Mutating a minibinder against cytidine deaminase

The starting design is a 77-residue minibinder that lays its strands across a helix of cytidine deaminase and pairs its first strand with a strand of the target.

Target sequence: MAQVQYDCSTGNHPNITNSTASPVEHEQIQLLLHVCKEAKKSAYCPYSRFPVGAALLTCDGKIFSGCNVENACYPLGICAERTAIQKAVSEGYVNFRAMAIASNTEEDFIVPCGACRQVMREFNRDWDIYMTKPDGTYIVKTLQELLPLSFGPEDLKKF

Starting design: GNPYYYYQVKVDIEVEYEGELVPVTYLAIRQNAEDPNRFEVDAATPDGDTYPMEISKDKLRKILIKAHVGNIEEILN

Backbone model:
Amino acid sequence: MAQVQYDCSTGNHPNITNSTASPVEHEQIQLLLHVCKEAKKSAYCPYSRFPVGAALLTCDGKIFSGCNVENACYPLGICAERTAIQKAVSEGYVNFRAMAIASNTEEDFIVPCGACRQVMREFNRDWDIYMTKPDGTYIVKTLQELLPLSFGPEDLKKF
Amino acid sequence: GNPYYYYQVKVDIEVEYEGELVPVTYLAIRQNAEDPNRFEVDAATPDGDTYPMEISKDKLRKILIKAHVGNIEEILN
């Protein structure tokens, strides 16, 4: 274990977790919306032609962007959400506060697939996921709401 | 600084954008990947607008000092 657990609610003391996390401020949300829309432009999606961008806010104020990277072997494709998470983890950040996700679909709010929800679950149940439309509107859910009764690291310790 | 992720800092300043002073409450700052003396900065206003700009290290230092940001050298270097 190379990483210190970081409690977003306090910012400075990773030892005790309170159920009340500090809200992501409106301006922070707008920066995440901008970053994920820009990240979408880098998508490698020749098979689906469905570009997706993600912007991940860490608890200590870093923003990592990601885009989907498809593969001719479809199961090897990597979503924008996982790309952003892998970049953050590679830089030593494992405590996440929020993520915004952008696509080109105007009819529906973009949602993470089930596999991406499980990847997100590994790190936090309480982080806020902003699912957007191109017009700048969004819905927000915690990962717990997106993946109820989920299997996570604490469940492995039971066995 | 580095070009792979943004530093987000809370501020309470005015910044010049296209000839006008705008109030800014957050900055997202990333070093330019091709020029370490240039920075990509997204400024967020209280109204929720964002203003992208590219500025020099020296200009960014002045902004961060004015805003009383505590980790200036980490962001710049």

All structures and binding outcomes here are computed rather than measured.

The backbones of binder Y6 and Q8 hydrogen-bond to target I63 and G61, while binder Y5 rests on target K62 and F64. Binder Y26, A28, D42, A44 and T50 face the target helix that carries E27, Q28, Q30, L31 and H34. Each round mutates the working design, meaning the best binder so far, and is compared with it.

1. How should the Y7S variant rank against the working design in binding the target? About level, in the prediction. Y7, in the first strand, leans on target K62, and serine hydrogen-bonds to that lysine instead. One contact seems to make up for the other, and Y7 stays.

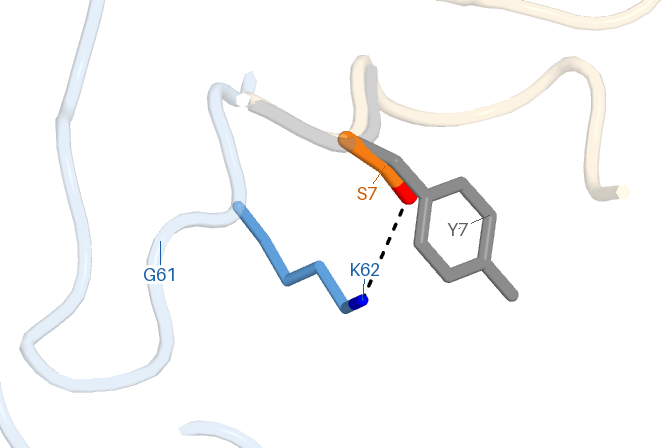
Y7S beside target G61 and K62, with the old side chain in gray, the new one in orange and target residues in blue. These views use one predicted model apiece and draw its polar contacts as dashes; the description keeps to bonds found in a majority of the models.

2. Would V22L with A43L strengthen the binder's grip? No, the predicted grip is far weaker. Neither strand residue has a steady target contact beforehand, and the variant cannot be placed reliably. Larger side chains may disturb the binder's own fold, but the contacts do not explain the loss.

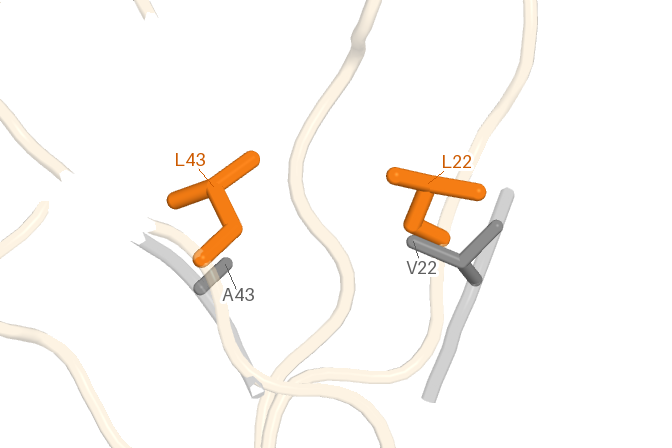
V22L and A43L, with no target residue near enough to draw.

3. Would K10R with E74A likely compromise the binder's hold? Yes, the modelled hold suffers badly. Binder K10 forms a salt bridge with target E25, while E74, in the binder's second helix, only grazes target K62. The variant's position is uncertain. Arginine keeps the positive charge but changes its shape and reach; either mutation, or both, could be responsible.

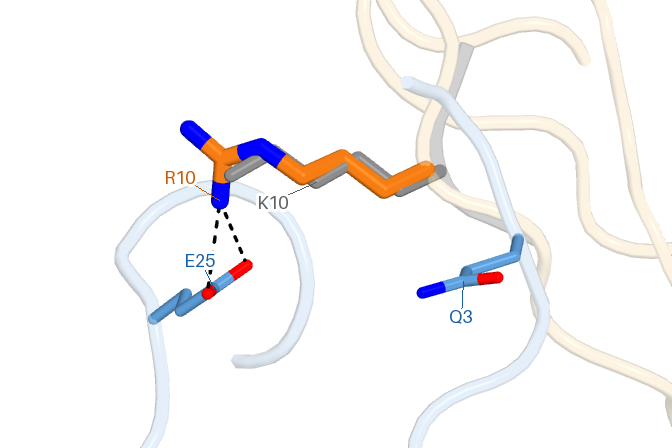
K10R with target Q3 and E25.

4. Does the Y6Q variant bind more tightly than the working design? No, predicted binding is much weaker. Besides pairing through its backbone, Y6 lies against target V35 and I63. With glutamine, no dependable binding arrangement emerges, perhaps because a polar amide covers this nonpolar patch poorly.

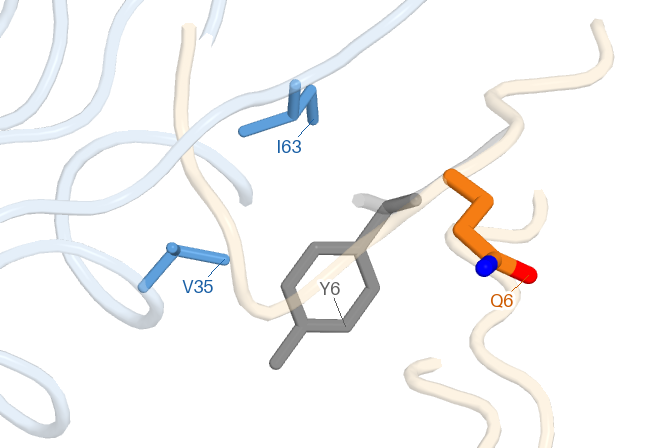
Y6Q laid onto the earlier design's pose, with target V35 and I63.

5. Where should Y5T rank against the working design? Far below it in computed binding. Y5 reaches from the loop before the first strand to target K62 and F64, and the threonine variant has no clear placement. A short, branched side chain probably cannot span the lysine's carbon chain and the phenyl ring.

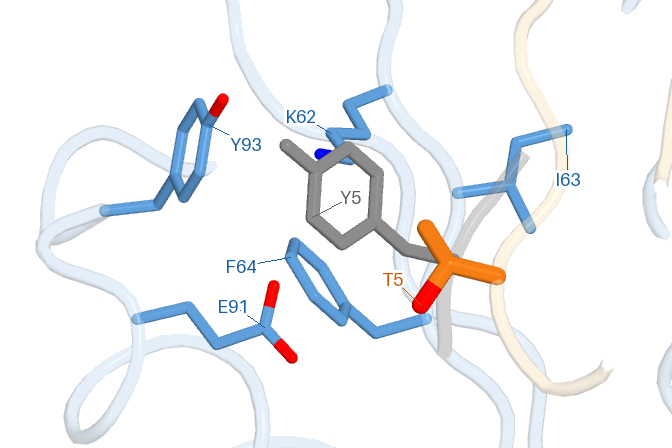
Y5T among target K62, I63, F64, E91 and Y93.

6. Would Y26F strengthen the grip on the target? No, it is predicted to weaken it greatly. Y26, in the third strand, hydrogen-bonds to target E25 and Q28 and also touches E27 and L31. Phenylalanine keeps the ring without its hydroxyl. A large, wholly nonpolar group may sit badly among the polar neighbors, though the modelled complex is too uncertain to show this.

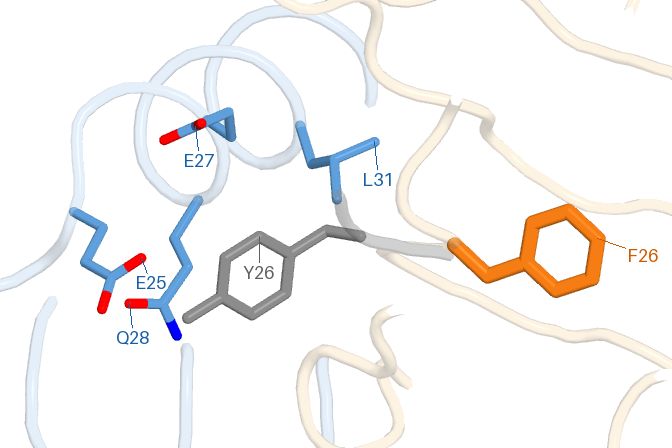
Y26F superimposed on the earlier design's pose, with target E25, E27, Q28 and L31.

7. Would G48L likely compromise the hold? Yes, the hold is expected to weaken. G48, in the fifth strand, just brushes target H26 and Q30, and the leucine variant has no trustworthy fit. Leucine may crowd the target helix or strain a backbone shape that glycine adopts easily.

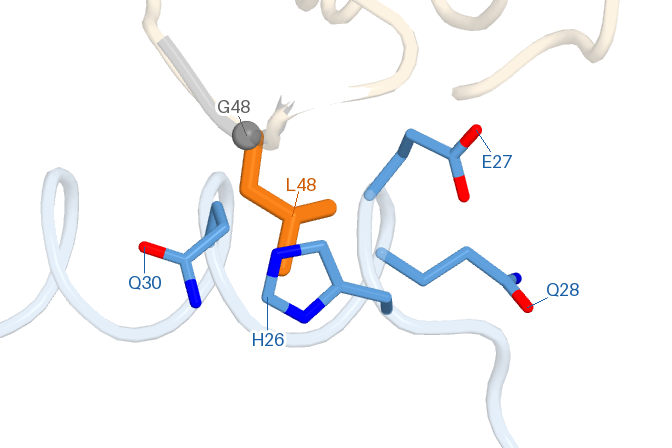
G48L laid onto the earlier design's pose, near target H26, E27, Q28 and Q30.

8. Does the Y6I variant bind the target more tightly? No, computed binding is far weaker. Y6 covers target V35 and I63, whereas the isoleucine variant cannot be positioned with confidence. Since glutamine also fares badly, the broad ring probably matters, and nonpolar character alone seems insufficient.

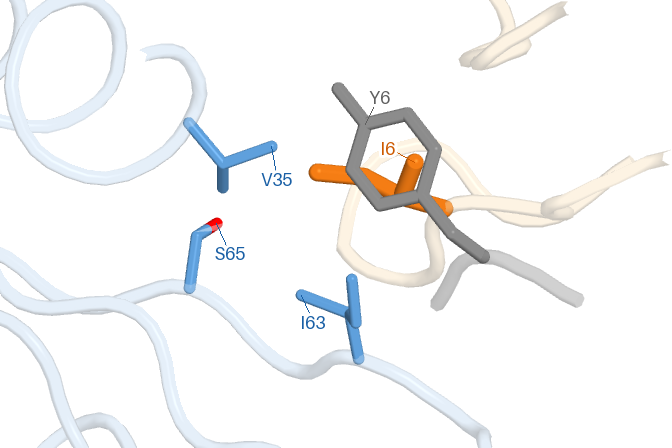
Y6I with target V35, I63 and S65.

9. How should Q8L rank against the working design? Above it in predicted binding. Q8 hydrogen-bonds to target Q28 and touches L31 and I63. Leucine keeps the backbone bond to target G61 and nestles against Q28, G61 and I63. Binder positions 8 and 26 both lose their hydrogen bonds to Q28, so a nonpolar fit beside I63 appears to be worth more. Q8L enters the working design.

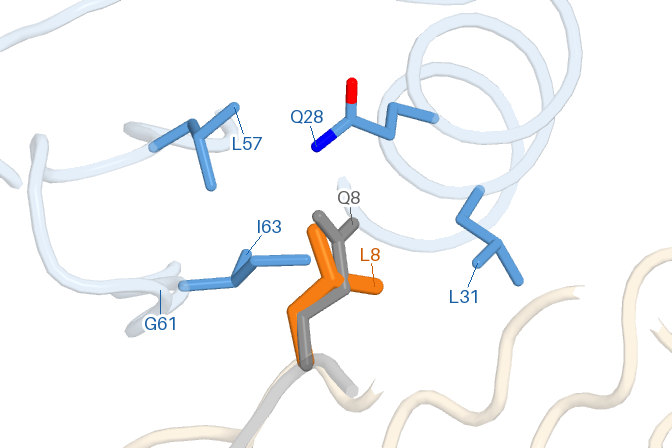
Q8L among target Q28, L31, L57, G61 and I63.

10. Would T50I strengthen the grip? Yes, the modelled grip is much stronger. T50, in the fifth strand, meets target Q30 and L31, and isoleucine extends this to H34. Replacing the hydroxyl with more hydrocarbon plausibly covers the helix better. Elsewhere, binder L8 gains contact with target V4, and binder V9 and K10 engage target A2, the latter through a backbone hydrogen bond. T50I is carried forward.

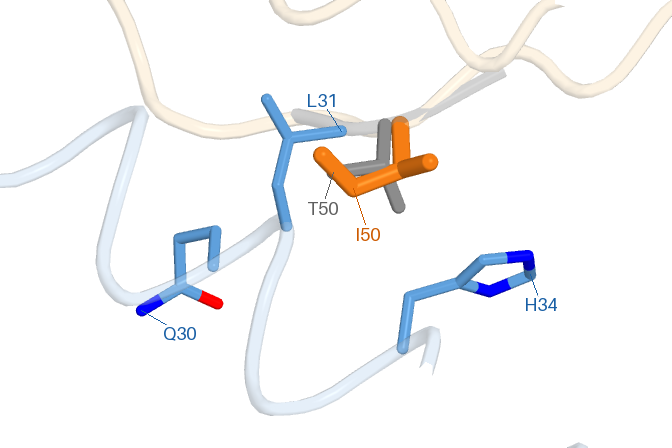
T50I with target Q30, L31 and H34.

11. Would L8I likely compromise the hold? Yes, the predicted hold loosens. Isoleucine retains the contacts with target G61 and I63 but loses V4 and Q28. Binder V9 and K10 also let go of target A2, and Y26 of target V4. Branching next to the backbone seems to fit this site less well, and L8 stays.

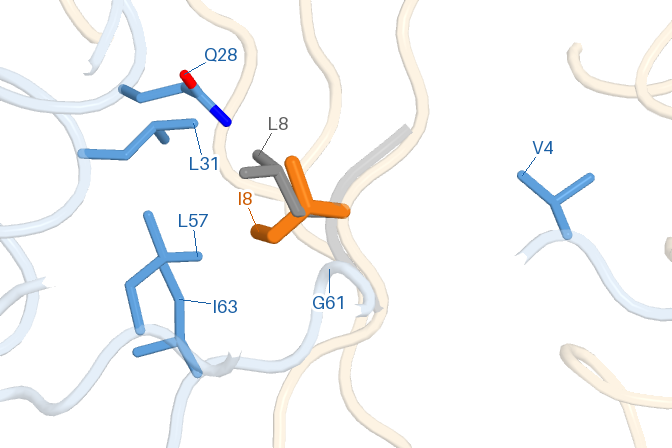
L8I among target V4, Q28, L31, L57, G61 and I63.

12. Does the V69I variant bind more tightly than the working design? No, computed binding is essentially unchanged. V69, in a binder loop, touches target A2, while isoleucine makes no lasting contact. Binder V9 and K10 lose A2 as well, which suggests that this tip of the target contributes little. V69 is retained.

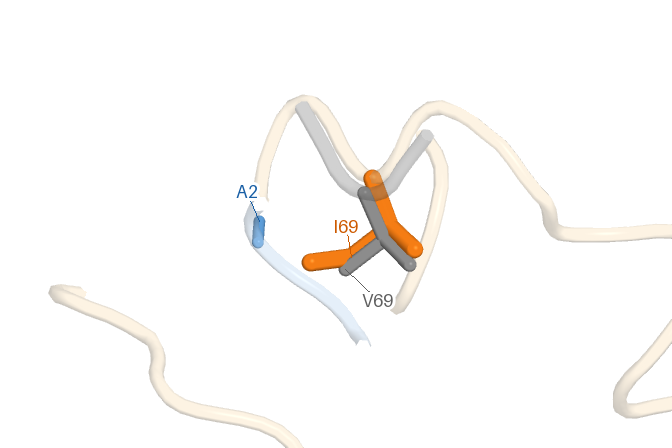
V69I with target A2.

13. Where should Y26A rank against the working design? Roughly level in predicted binding. Here Y26 hydrogen-bonds to target E25 and, once again, Q28, and rests against V4 and E27. Alanine only skims E27 and L31, while binder T25 and N71 gain packing against target E27 and Q3, respectively. The tyrosine's hydrogen bonds thus look dispensable. Y26F may instead suffer from keeping a ring without a polar tip, although it is tested in an earlier design. Y26 stays.

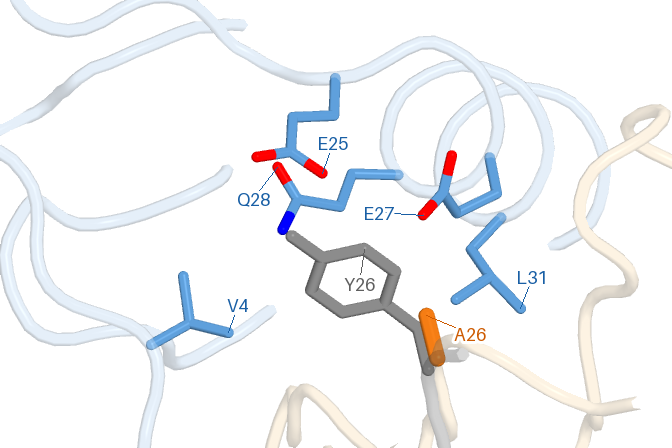
Y26A with target V4, E25, E27, Q28 and L31.

14. Would Y4N with Y5M strengthen the grip? Yes, the pair strengthens predicted binding. Y4 hardly reaches target F64 and K87, whereas asparagine hydrogen-bonds to target E91, as binder N2 now does too. Methionine gives up Y5's contact with E91 but keeps target K62, F64 and Y93, probably offering reach that threonine lacks. Neither mutation can be credited alone, and both join the working design.

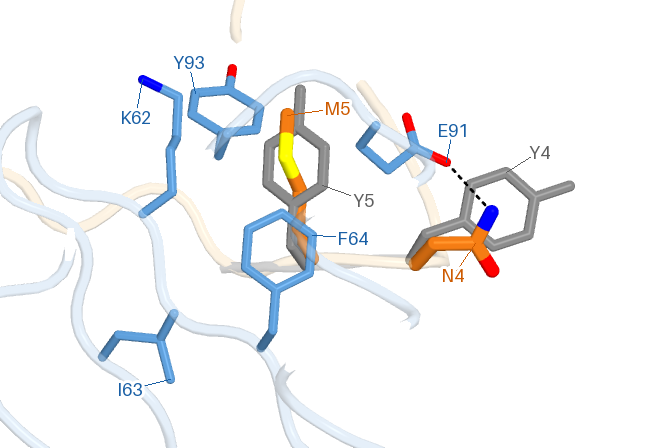
Y4N and Y5M with target K62, I63, F64, E91 and Y93.

15. Would I50N likely compromise the hold? Yes, the computed hold weakens sharply. I50 spans target Q30, L31 and H34, but asparagine keeps only Q30. Binder D42 gains contact with target L31 while losing its hydrogen bond to H34, and binder A44 and D47 lose their links to target E27 and H26. Together with T50I, this points to a need for nonpolar bulk here.

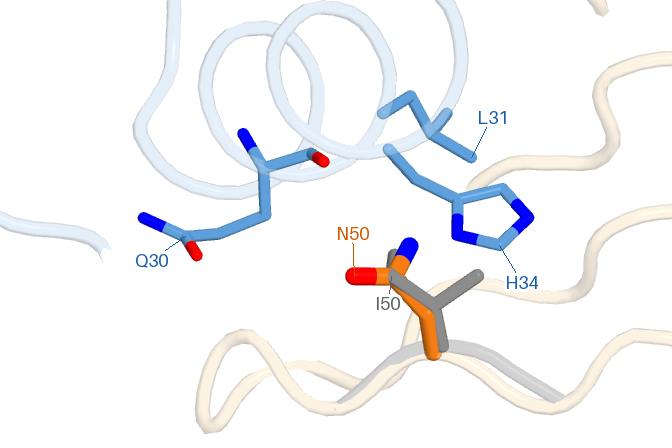
I50N with target Q30, L31 and H34.

16. Does the L8K variant bind more tightly? No, binding is expected to be far weaker. L8 tucks against target Q28, G61 and I63, and the lysine variant finds no convincing position. Placing a charge in this partly nonpolar site is probably costly.

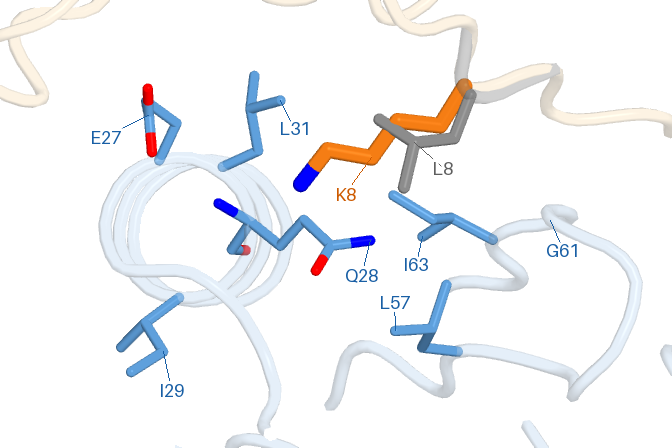
L8K overlaid on the earlier design's pose, with target residues including Q28, L31, G61 and I63.

17. How should L8F with D42E rank against the working design? Far below it, by prediction. L8 sits beside target I63, and D42, in the fourth strand, hydrogen-bonds to target H34. No reliable complex results from the pair. The ring may be too bulky, or the longer acid may overshoot the histidine, but the effects cannot be separated.

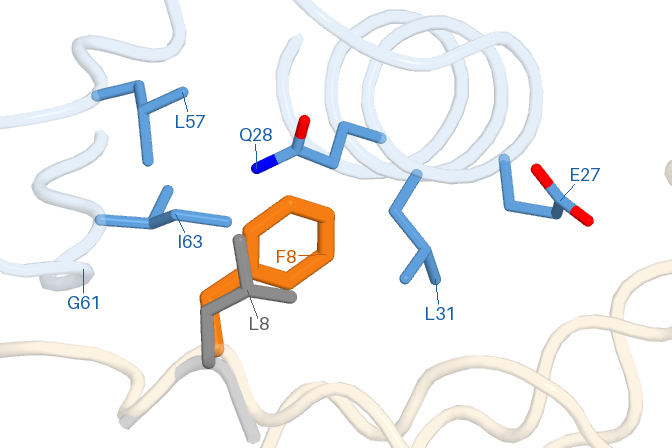
L8F with target residues including Q28, L31, L57 and I63.

18. Would D47E strengthen the grip? No, modelled binding stays roughly where it was. Either loop residue hydrogen-bonds to target H26 through its own backbone, which likely explains why side-chain length matters little. D47 remains.

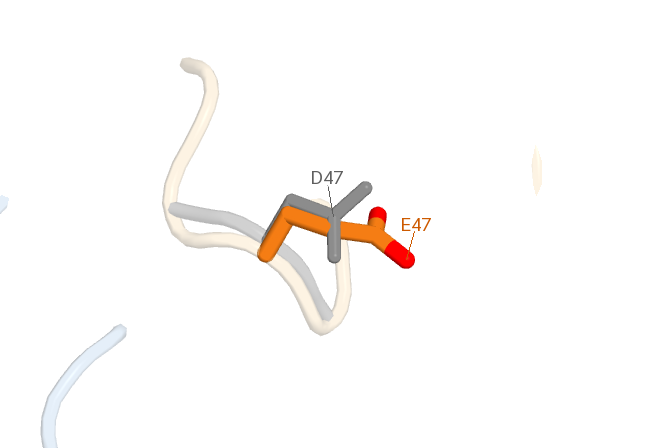
D47E, with no target residue close enough to show.

The best design overall carries Y4N, Y5M, Q8L and T50I. It is predicted to bind far better than the start, and its interface is modelled with confidence.

Final design: GNPNMYYLVKVDIEVEYEGELVPVTYLAIRQNAEDPNRFEVDAATPDGDIYPMEISKDKLRKILIKAHVGNIEEILN

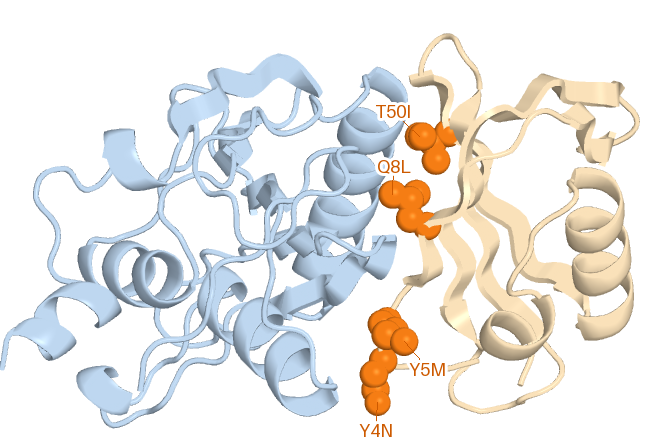
The whole final complex, with the target in pale blue, the binder in pale orange and the side chains that differ from the start as orange spheres.

Against this target, the predictions favor a binder that pairs its backbone with target G61 and I63 and covers the neighboring nonpolar surface with well-fitted side chains. That means tyrosine at binder position 6 over target V35 and I63, leucine at 8 beside target Q28 and I63, and isoleucine at 50 across target Q30, L31 and H34. At the edge, they favor asparagine at 4, bonding to target E91, together with a long side chain such as methionine at 5, over target K62, F64 and Y93. The favored design also keeps binder K10 and D42 facing target E25 and H34, though neither is tested alone.

Binder positions 7, 47 and 69 tolerate the mutations tried, and 26 accepts tyrosine or alanine. The predictions disfavor glutamine or isoleucine at 6, threonine at 5, lysine or isoleucine at 8, small polar side chains at 50, phenylalanine at 26 and leucine at 48, as well as the pairs V22L with A43L, K10R with E74A, and L8F with D42E.